Researcher: The surface this antibody Fv covers is a patch of helices and loops, rich in arginine, on an XRE-family DNA-binding transcriptional regulator from Saccharopolyspora.

The target sequence is MYWNLRLVAARRGIFTKGELQRLLTERGYELSDATTSRLWSHQPHSVKLSELDGFCTVLGCGVNELLSRKPATIPVPGDAAPASSRARGGDQ

The starting binder is VH: EVQLVESGGGLVQPGGSLRLSCAASGFTFGIVNIHWVRQAPGKGLEWVASIVADYGETYYADSVKGRFTISADTSKNTAYLQMNSLRAEDTAVYYCARLQSLGFQYWGQGTLVTVSS VL: DIQMTQSPSSLSASVGDRVTITCRASQRVYNYQLLAWYQQKPGKAPKLLIYSADRLQSGVPSRFSGSRSGTDFTLTISSLQPEDFATYYCQQGDSSQKYTFGQGTKVEIK

Co-folded model of the target and the binder:
Amino acid sequence: MYWNLRLVAARRGIFTKGELQRLLTERGYELSDATTSRLWSHQPHSVKLSELDGFCTVLGCGVNELLSRKPATIPVPGDAAPASSRARGGDQ
Amino acid sequence: EVQLVESGGGLVQPGGSLRLSCAASGFTFGIVNIHWVRQAPGKGLEWVASIVADYGETYYADSVKGRFTISADTSKNTAYLQMNSLRAEDTAVYYCARLQSLGFQYWGQGTLVTVSS
Amino acid sequence: DIQMTQSPSSLSASVGDRVTITCRASQRVYNYQLLAWYQQKPGKAPKLLIYSADRLQSGVPSRFSGSRSGTDFTLTISSLQPEDFATYYCQQGDSSQKYTFGQGTKVEIK
């Protein structure tokens, strides 16, 4: 099972934990800095349903985008620049 | 501040090719969500393509799929739009835009592409 | 694909008027958080006004507001100013990461 929070956030133009936390707070979802950092930076052993609800609401996504049984798949274009595009499972 | 500068527009014949560039500066290096949005003269905005640069995810409007290819060189903070098999209806000002926090906050000045015999 | 139909296509108004522009989605929008409104003046790039259907972008005057009711999304200018005469576009993203703009609404001086 793969946790894809940073990828889904990147699809929404959200590149930092702080950006995501601000948007969660705007919508009334209170996650601690520690929880947000854990879920942003790692593959967690667990995620609360309330946390999933917050992410889906703020990111405008389904749970099936955040959680997958397969690694995130990169659409590979047939162009000459594949080295400038690659999948990332994490962010610093 | 974030800046986007398009280049590469010009006059090209139908069936021809053109490569647009979008140079970005003033932001977190290596991760970008860059879109191309075009506007035909006197018409509305039309979304064309996007790339999530560090993840390599690309998406295309149906009107350009198979003819246009978006790419990025994150070391140069530059996105590209390779346009092949150009048609008269591709004539437009092409904007690059950065998706940031759920909206297109940053736009370039646009570059004109004219497809004409 | 979701189509976004704006109404009206143009309107004439006076400074101080309340202006309402509606954008209707062709099908149910599950991801209203991907809805935004833009202002564009002639010869200029669009400017983001509203993101996530109803959130005001930093630096945008508070006379601009966004709202949603069912499949209808509304941009309101509470008291039109001289600098607000422009063309306005709604934009929707979907879960397939495709984006669609409305046809635009031109706001002109009466």

Modeller: Every structure and change in binding here is computed, not measured. Numbering is sequential along each chain. Binder residues carry a heavy-chain or light-chain label; other numbered residues are the target's. The starting design is our baseline.

Researcher: The first mutant is heavy-chain A53I/D54Q, in CDR-H2. The alanine has no steady contact, and the aspartate grazes target R86. Is it expected to keep, gain or lose binding?

Modeller: It is predicted to keep it, so the baseline stays. The pose shifts, but both new residues only brush A81, and the glutamine also F15, probably too lightly to matter.

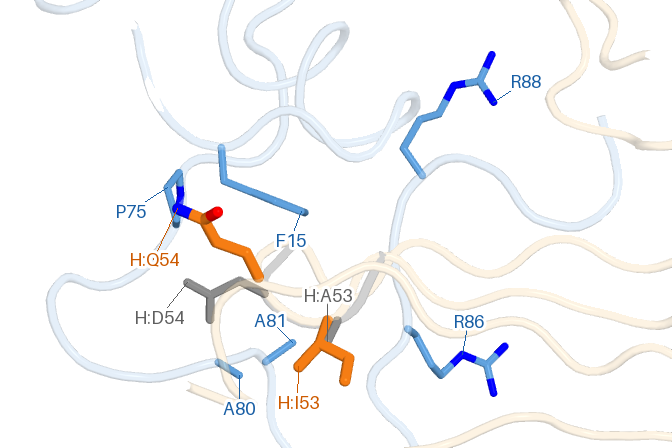
Heavy-chain A53I/D54Q near target F15, A81 and R86, with old side chains gray, new ones orange and target residues blue. Each close-up shows one of several predicted models, with close polar atoms joined by dashes; some don't hold up in repeat predictions, and the text doesn't count them.

Researcher: Heavy-chain A53Q/S101R revisits that alanine and replaces a CDR-H3 serine that hydrogen-bonds to target E19 and, backbone to backbone, G13. What is the expected outcome?

Modeller: Diminished binding, probably. The glutamine finds no partner. The arginine keeps the backbone bond and forms a salt bridge with E19, but lies near R22, where repulsion may offset that gain.

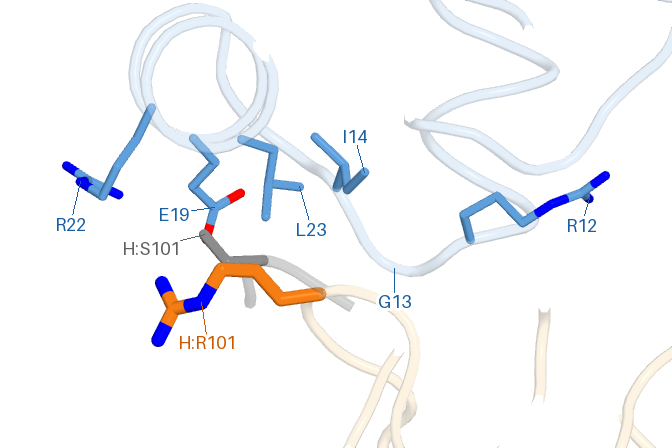
Heavy-chain S101R near target G13, E19 and R22.

Researcher: Take heavy-chain N33F with light-chain D54A. The CDR-H1 asparagine bonds to the backbone of target A10 and R11 and lies against F15; the CDR-L2 aspartate pairs with R27. Is stronger binding likely?

Modeller: No, predicted binding is far weaker, with no reliable pose. A ring may crowd the target's backbone, and alanine cannot form the salt bridge.

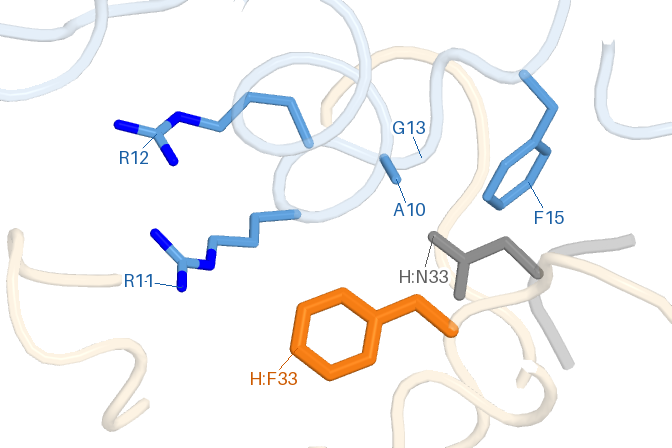
Heavy-chain N33F near target A10, R11 and F15.

Researcher: Rank heavy-chain E57D/R98K plus light-chain Y51H/D54A against the baseline. The glutamate pairs with target R11, the arginine grazes F15, the framework tyrosine bonds to E26, and the aspartate pairs with R27.

Modeller: The baseline is predicted to bind more strongly. The new aspartate keeps the R11 bridge and touches L7, and the lysine still grazes F15. Both light-chain positions lose their contacts, and light-chain S52 releases R27, so losing hold of that helix is the likely cost.

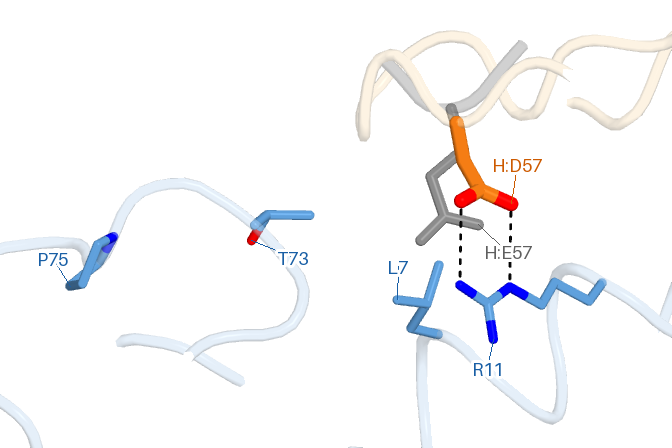
Heavy-chain E57D near target L7 and R11.

Researcher: Heavy-chain D54R with light-chain L34D replaces the aspartate grazing target R86 and a CDR-L1 leucine resting on R12. Would you expect that to destabilise the complex?

Modeller: Yes, severely; no convincing complex is predicted. The arginine may repel R86, and aspartate, despite complementing R12 in charge, gives up the leucine's nonpolar surface.

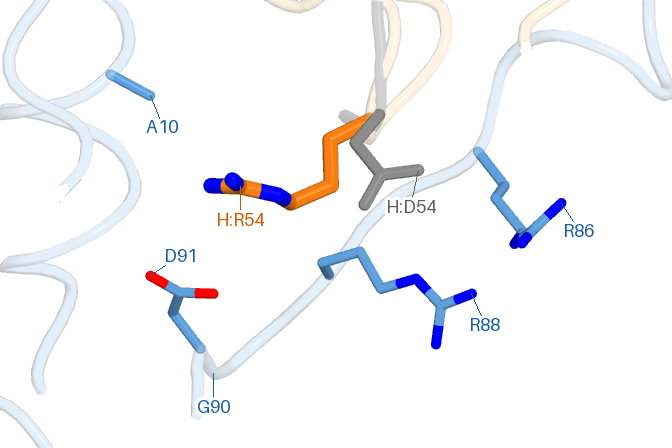
Heavy-chain D54R, overlaid on the baseline pose, near target R86 and R88.

Researcher: Heavy-chain E57P with light-chain Y51W changes the partners of target R11 and E26. Should binding hold, rise or fall?

Modeller: It is expected to fall sharply, and the placement becomes uncertain. Proline removes the charge facing R11 and restricts the backbone, while tryptophan lacks the tyrosine's hydroxyl. Either could be responsible.

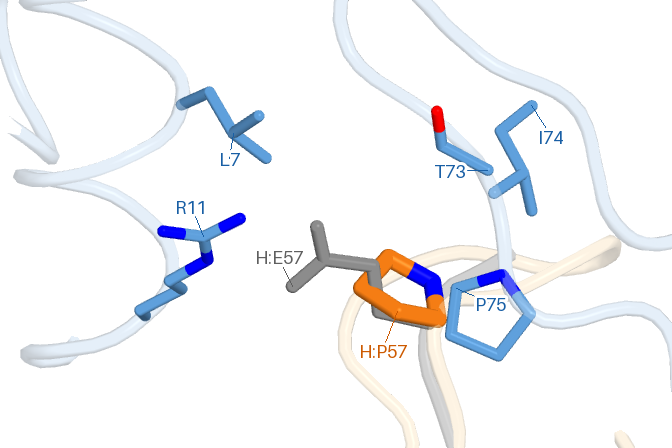
Heavy-chain E57P, overlaid on the baseline pose, near target L7 and R11.

Researcher: In heavy-chain I51K/D54G/R98G/L99D, the isoleucine has no steady contact, the aspartate and arginine graze target R86 and F15, and the leucine lies against R12 and G13. What outcome is expected?

Modeller: Greatly diminished binding, with no trustworthy pose predicted. New charges at nonpolar positions and added glycines could unsettle the loops, but their effects cannot be separated.

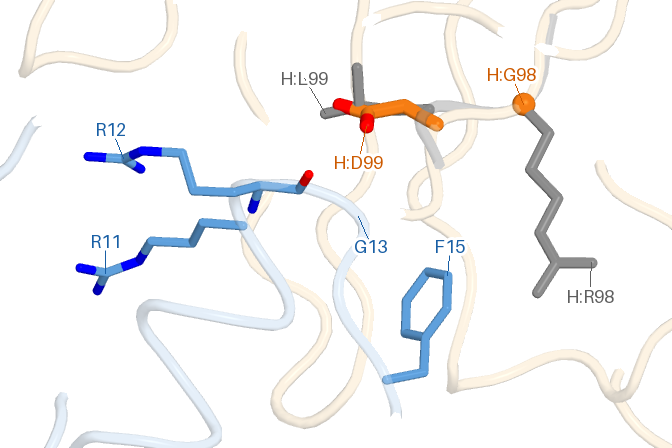
Heavy-chain R98G/L99D, overlaid on the baseline pose, near target R12, G13 and F15.

Researcher: Is heavy-chain A53R/L99F/Q100M with light-chain Y51D likely to strengthen binding? The alanine lacks contacts, the leucine covers target R12 and G13, the glutamine touches F15 and bonds to E19, and the tyrosine bonds to E26.

Modeller: No, it is predicted to weaken it greatly, leaving no dependable pose. Methionine gives up a polar partner for E19, aspartate may repel E26, and phenylalanine may crowd the target's loop.

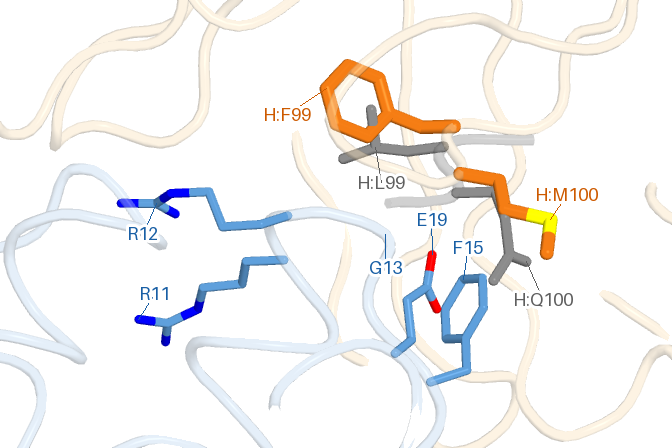
Heavy-chain L99F/Q100M near target R12, G13, F15 and E19.

Researcher: How does heavy-chain S101N/L102Q rank against the baseline? The serine holds target G13 and E19; the leucine bonds backbone to backbone with R12 and nestles against R12, I14 and L23.

Modeller: The baseline is stronger in the prediction. Both backbone bonds survive and the glutamine reaches the backbone of V58, but contacts with E19 and L23 go, along with light-chain hydrogen bonds to E26 and R27. These amides seem to fit less well than serine and leucine.

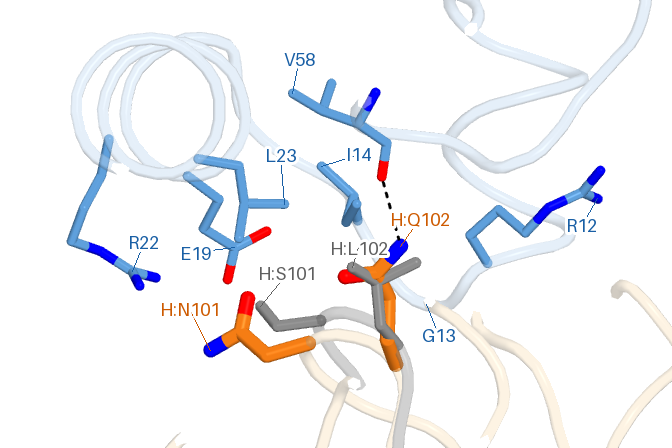
Heavy-chain S101N/L102Q near target R12, E19, L23 and V58.

Researcher: Would heavy-chain N33L/S101K with light-chain Q33V/S52W destabilise the complex? The asparagine bonds to target A10 and R11, the heavy-chain serine to G13 and E19, the glutamine to T57, and the light-chain serine to R27.

Modeller: Yes, it is predicted to be less stable. Leucine touches F15, lysine rests on E19, valine covers V58 to G60, and tryptophan meets L23, R27 and V58. Of those hydrogen bonds only the one to G13 remains, and the packing apparently fails to compensate.

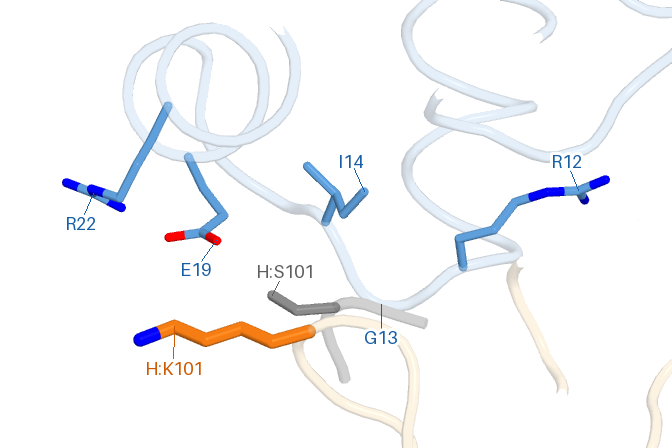
Heavy-chain S101K near target G13, E19 and R22.

Researcher: Heavy-chain L99D with light-chain Q33R replaces the leucine on target R12 and G13, and the CDR-L1 glutamine that touches G60 and bonds to the backbone of T57. Keep, gain or lose?

Modeller: The prediction is a loss of binding. The aspartate bonds to the backbone of G13 but leaves R12. The arginine drops the T57 bond and approaches R27, which probably repels it.

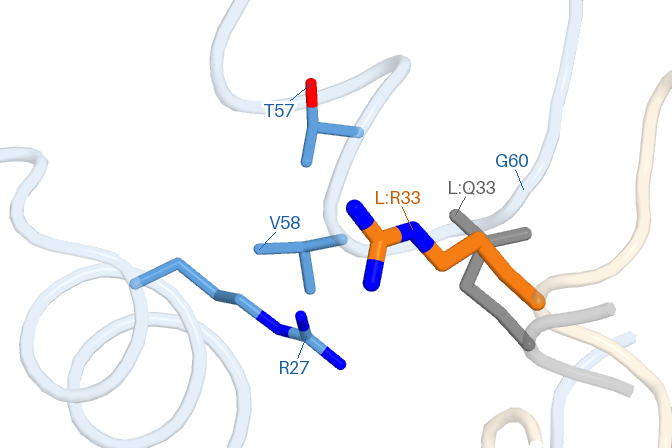
Light-chain Q33R near target R27, T57 and G60.

Researcher: What is expected from heavy-chain D54E/L99G with light-chain N31H/S52G? The aspartate grazes target R86, the leucine covers R12 and G13, the asparagine bonds to the backbone of G60, and the serine holds R27.

Modeller: Weaker predicted binding. Histidine bonds to both G60 and C61, while glutamate only skims P75. The glycines give up packing on R12 and a side-chain bond to R27, which may outweigh the gains.

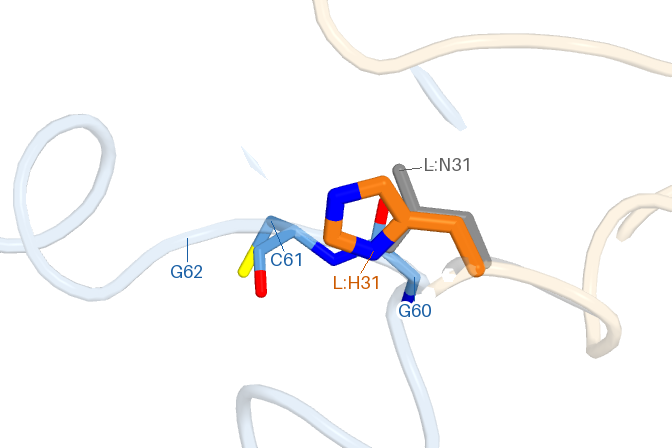
Light-chain N31H near target G60 and C61, with the old binder overlaid on the new pose.

Researcher: Heavy-chain N33T/T58I changes the asparagine bonded to target A10 and R11, and a threonine without steady contacts. Is that likely to strengthen binding?

Modeller: No, it is predicted to be neutral, and the baseline stands. The new threonine loses the R11 bond but keeps A10 and F15; the isoleucine finds nothing. A small polar residue seems sufficient beside that backbone.

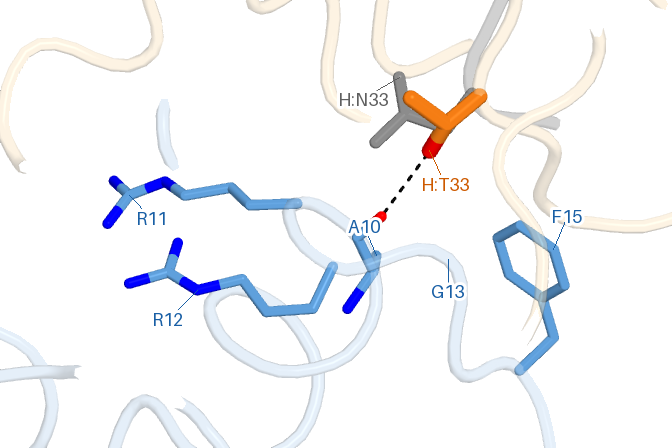
Heavy-chain N33T near target A10, R11 and F15.

Researcher: Rank heavy-chain V32S with light-chain Q33M against the baseline. The valine grazes target F15, and the glutamine bonds to T57 and touches G60.

Modeller: The mutant is predicted to bind more strongly and becomes the baseline. Serine settles against F15, and heavy-chain F29 reaches T16 as the pose shifts, though some contacts lapse. Methionine lies along R27, T57 and V58, where a flexible, uncharged chain plausibly fits well. Neither substitution can take sole credit.

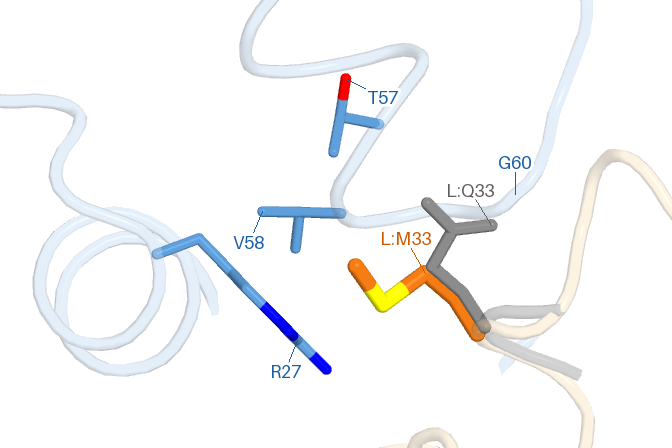
Light-chain Q33M near target R27, T57 and V58.

Researcher: Now take heavy-chain N33T/T58I with light-chain M33G/R55I. The heavy-chain pair starts as before, the methionine lies on target R27, T57 and V58, and the arginine bonds to the backbone of E26 beside R27. Would this destabilise the complex?

Modeller: No, predicted stability is about the same, so it is not carried forward. Threonine holds A10, the heavy-chain isoleucine touches A87, and glycine bonds to the backbone of T57. The light-chain isoleucine covers E26 and R27 without a like charge, perhaps offsetting the lost methionine packing.

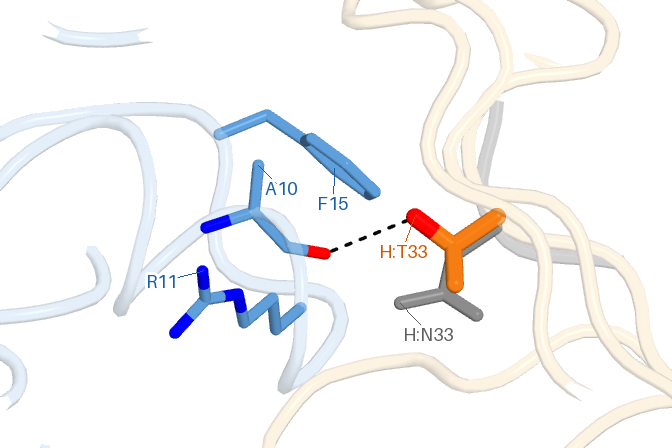
Heavy-chain N33T near target A10, R11 and F15, with the old binder overlaid on the new pose.

Researcher: In heavy-chain N33Y/L99Y with light-chain Y51E/S52D, the asparagine holds target A10 and R11, the leucine touches R12, the tyrosine bonds to R22 and E26, and the serine's backbone bonds to R27. Is binding kept, gained or lost?

Modeller: A large loss is predicted, with no credible pose. As in earlier mutants, rings at these heavy-chain positions may be too bulky, and the glutamate could repel E26.

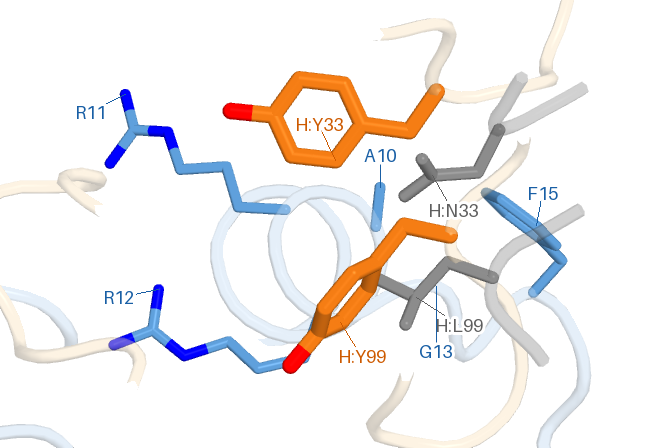
Heavy-chain N33Y/L99Y near target A10, R11, R12 and F15.

Researcher: What do you expect of heavy-chain S32A with light-chain L35F/A53V/R55I? The serine touches target F15, the arginine meets E26 and R27, and the others have no steady contacts.

Modeller: Essentially unchanged binding is predicted, and the baseline remains. Alanine still touches F15, isoleucine covers E26 and R27, and phenylalanine and valine find no partners. Packing seems able to stand in for that arginine.

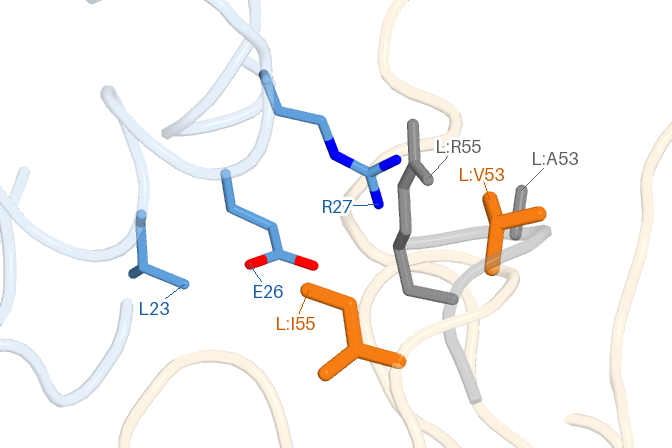
Light-chain A53V/R55I near target L23, E26 and R27.

Researcher: In heavy-chain N33T/D54L/G56S/F104L, only the asparagine has steady contacts, with target A10, R11 and F15. Is this likely to strengthen binding?

Modeller: Yes, it is predicted to, and it becomes the baseline. Threonine keeps the A10 bond, heavy-chain L54 packs against V76, and heavy-chain L99 regains G13. The other substitutions make no steady contact. The nonpolar pairing with V76 is a plausible contributor, though no mutant isolates it.

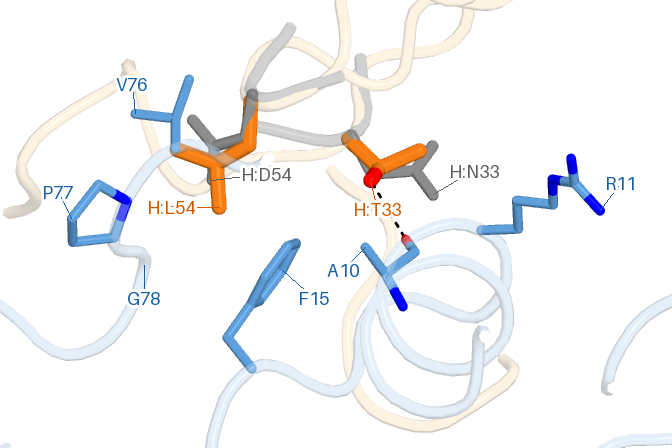
Heavy-chain N33T/D54L near target A10 and V76, with the old binder overlaid on the new pose.

Researcher: Which design is best overall?

Modeller: That one, carrying heavy-chain V32S/N33T/D54L/G56S/F104L and light-chain Q33M. It is predicted to bind far better than the start, with a confidently modelled interface.

Its sequence is VH: EVQLVESGGGLVQPGGSLRLSCAASGFTFGISTIHWVRQAPGKGLEWVASIVALYSETYYADSVKGRFTISADTSKNTAYLQMNSLRAEDTAVYYCARLQSLGLQYWGQGTLVTVSS VL: DIQMTQSPSSLSASVGDRVTITCRASQRVYNYMLLAWYQQKPGKAPKLLIYSADRLQSGVPSRFSGSRSGTDFTLTISSLQPEDFATYYCQQGDSSQKYTFGQGTKVEIK

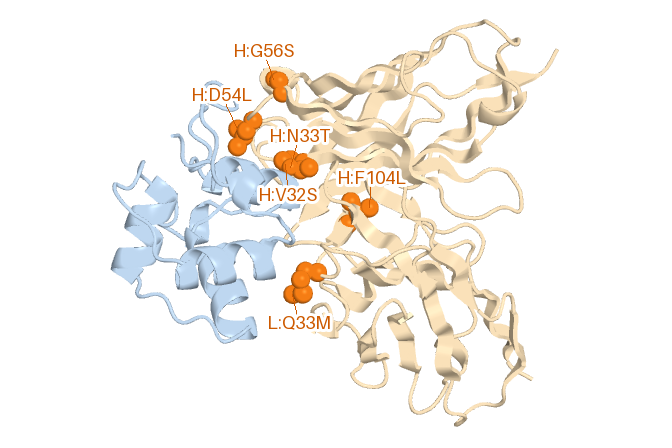
The final complex, with the target pale blue, the binder pale orange and side chains that differ from the start as orange spheres.

Researcher: What does this target want from a binder?

Modeller: The predictions favor a close fit along target A10 to G13: a small polar residue at heavy-chain position 33, leucine at heavy-chain 99 and 102, and heavy-chain S101 bonding to G13 and E19. They favor acidic partners for target R11 and R27, supplied by heavy-chain E57 and light-chain D54. Around that core, heavy-chain L54 offers nonpolar packing to V76, light-chain M33 to R27 and light-chain L34 to R12.

Most evidence comes from combined substitutions, so the cautions are inferences. Avoid aromatic rings at heavy-chain 33 and 99, longer side chains at heavy-chain 101, new positive charges beside the target's arginines, and replacing light-chain Y51, since every mutant that does so has weaker predicted binding.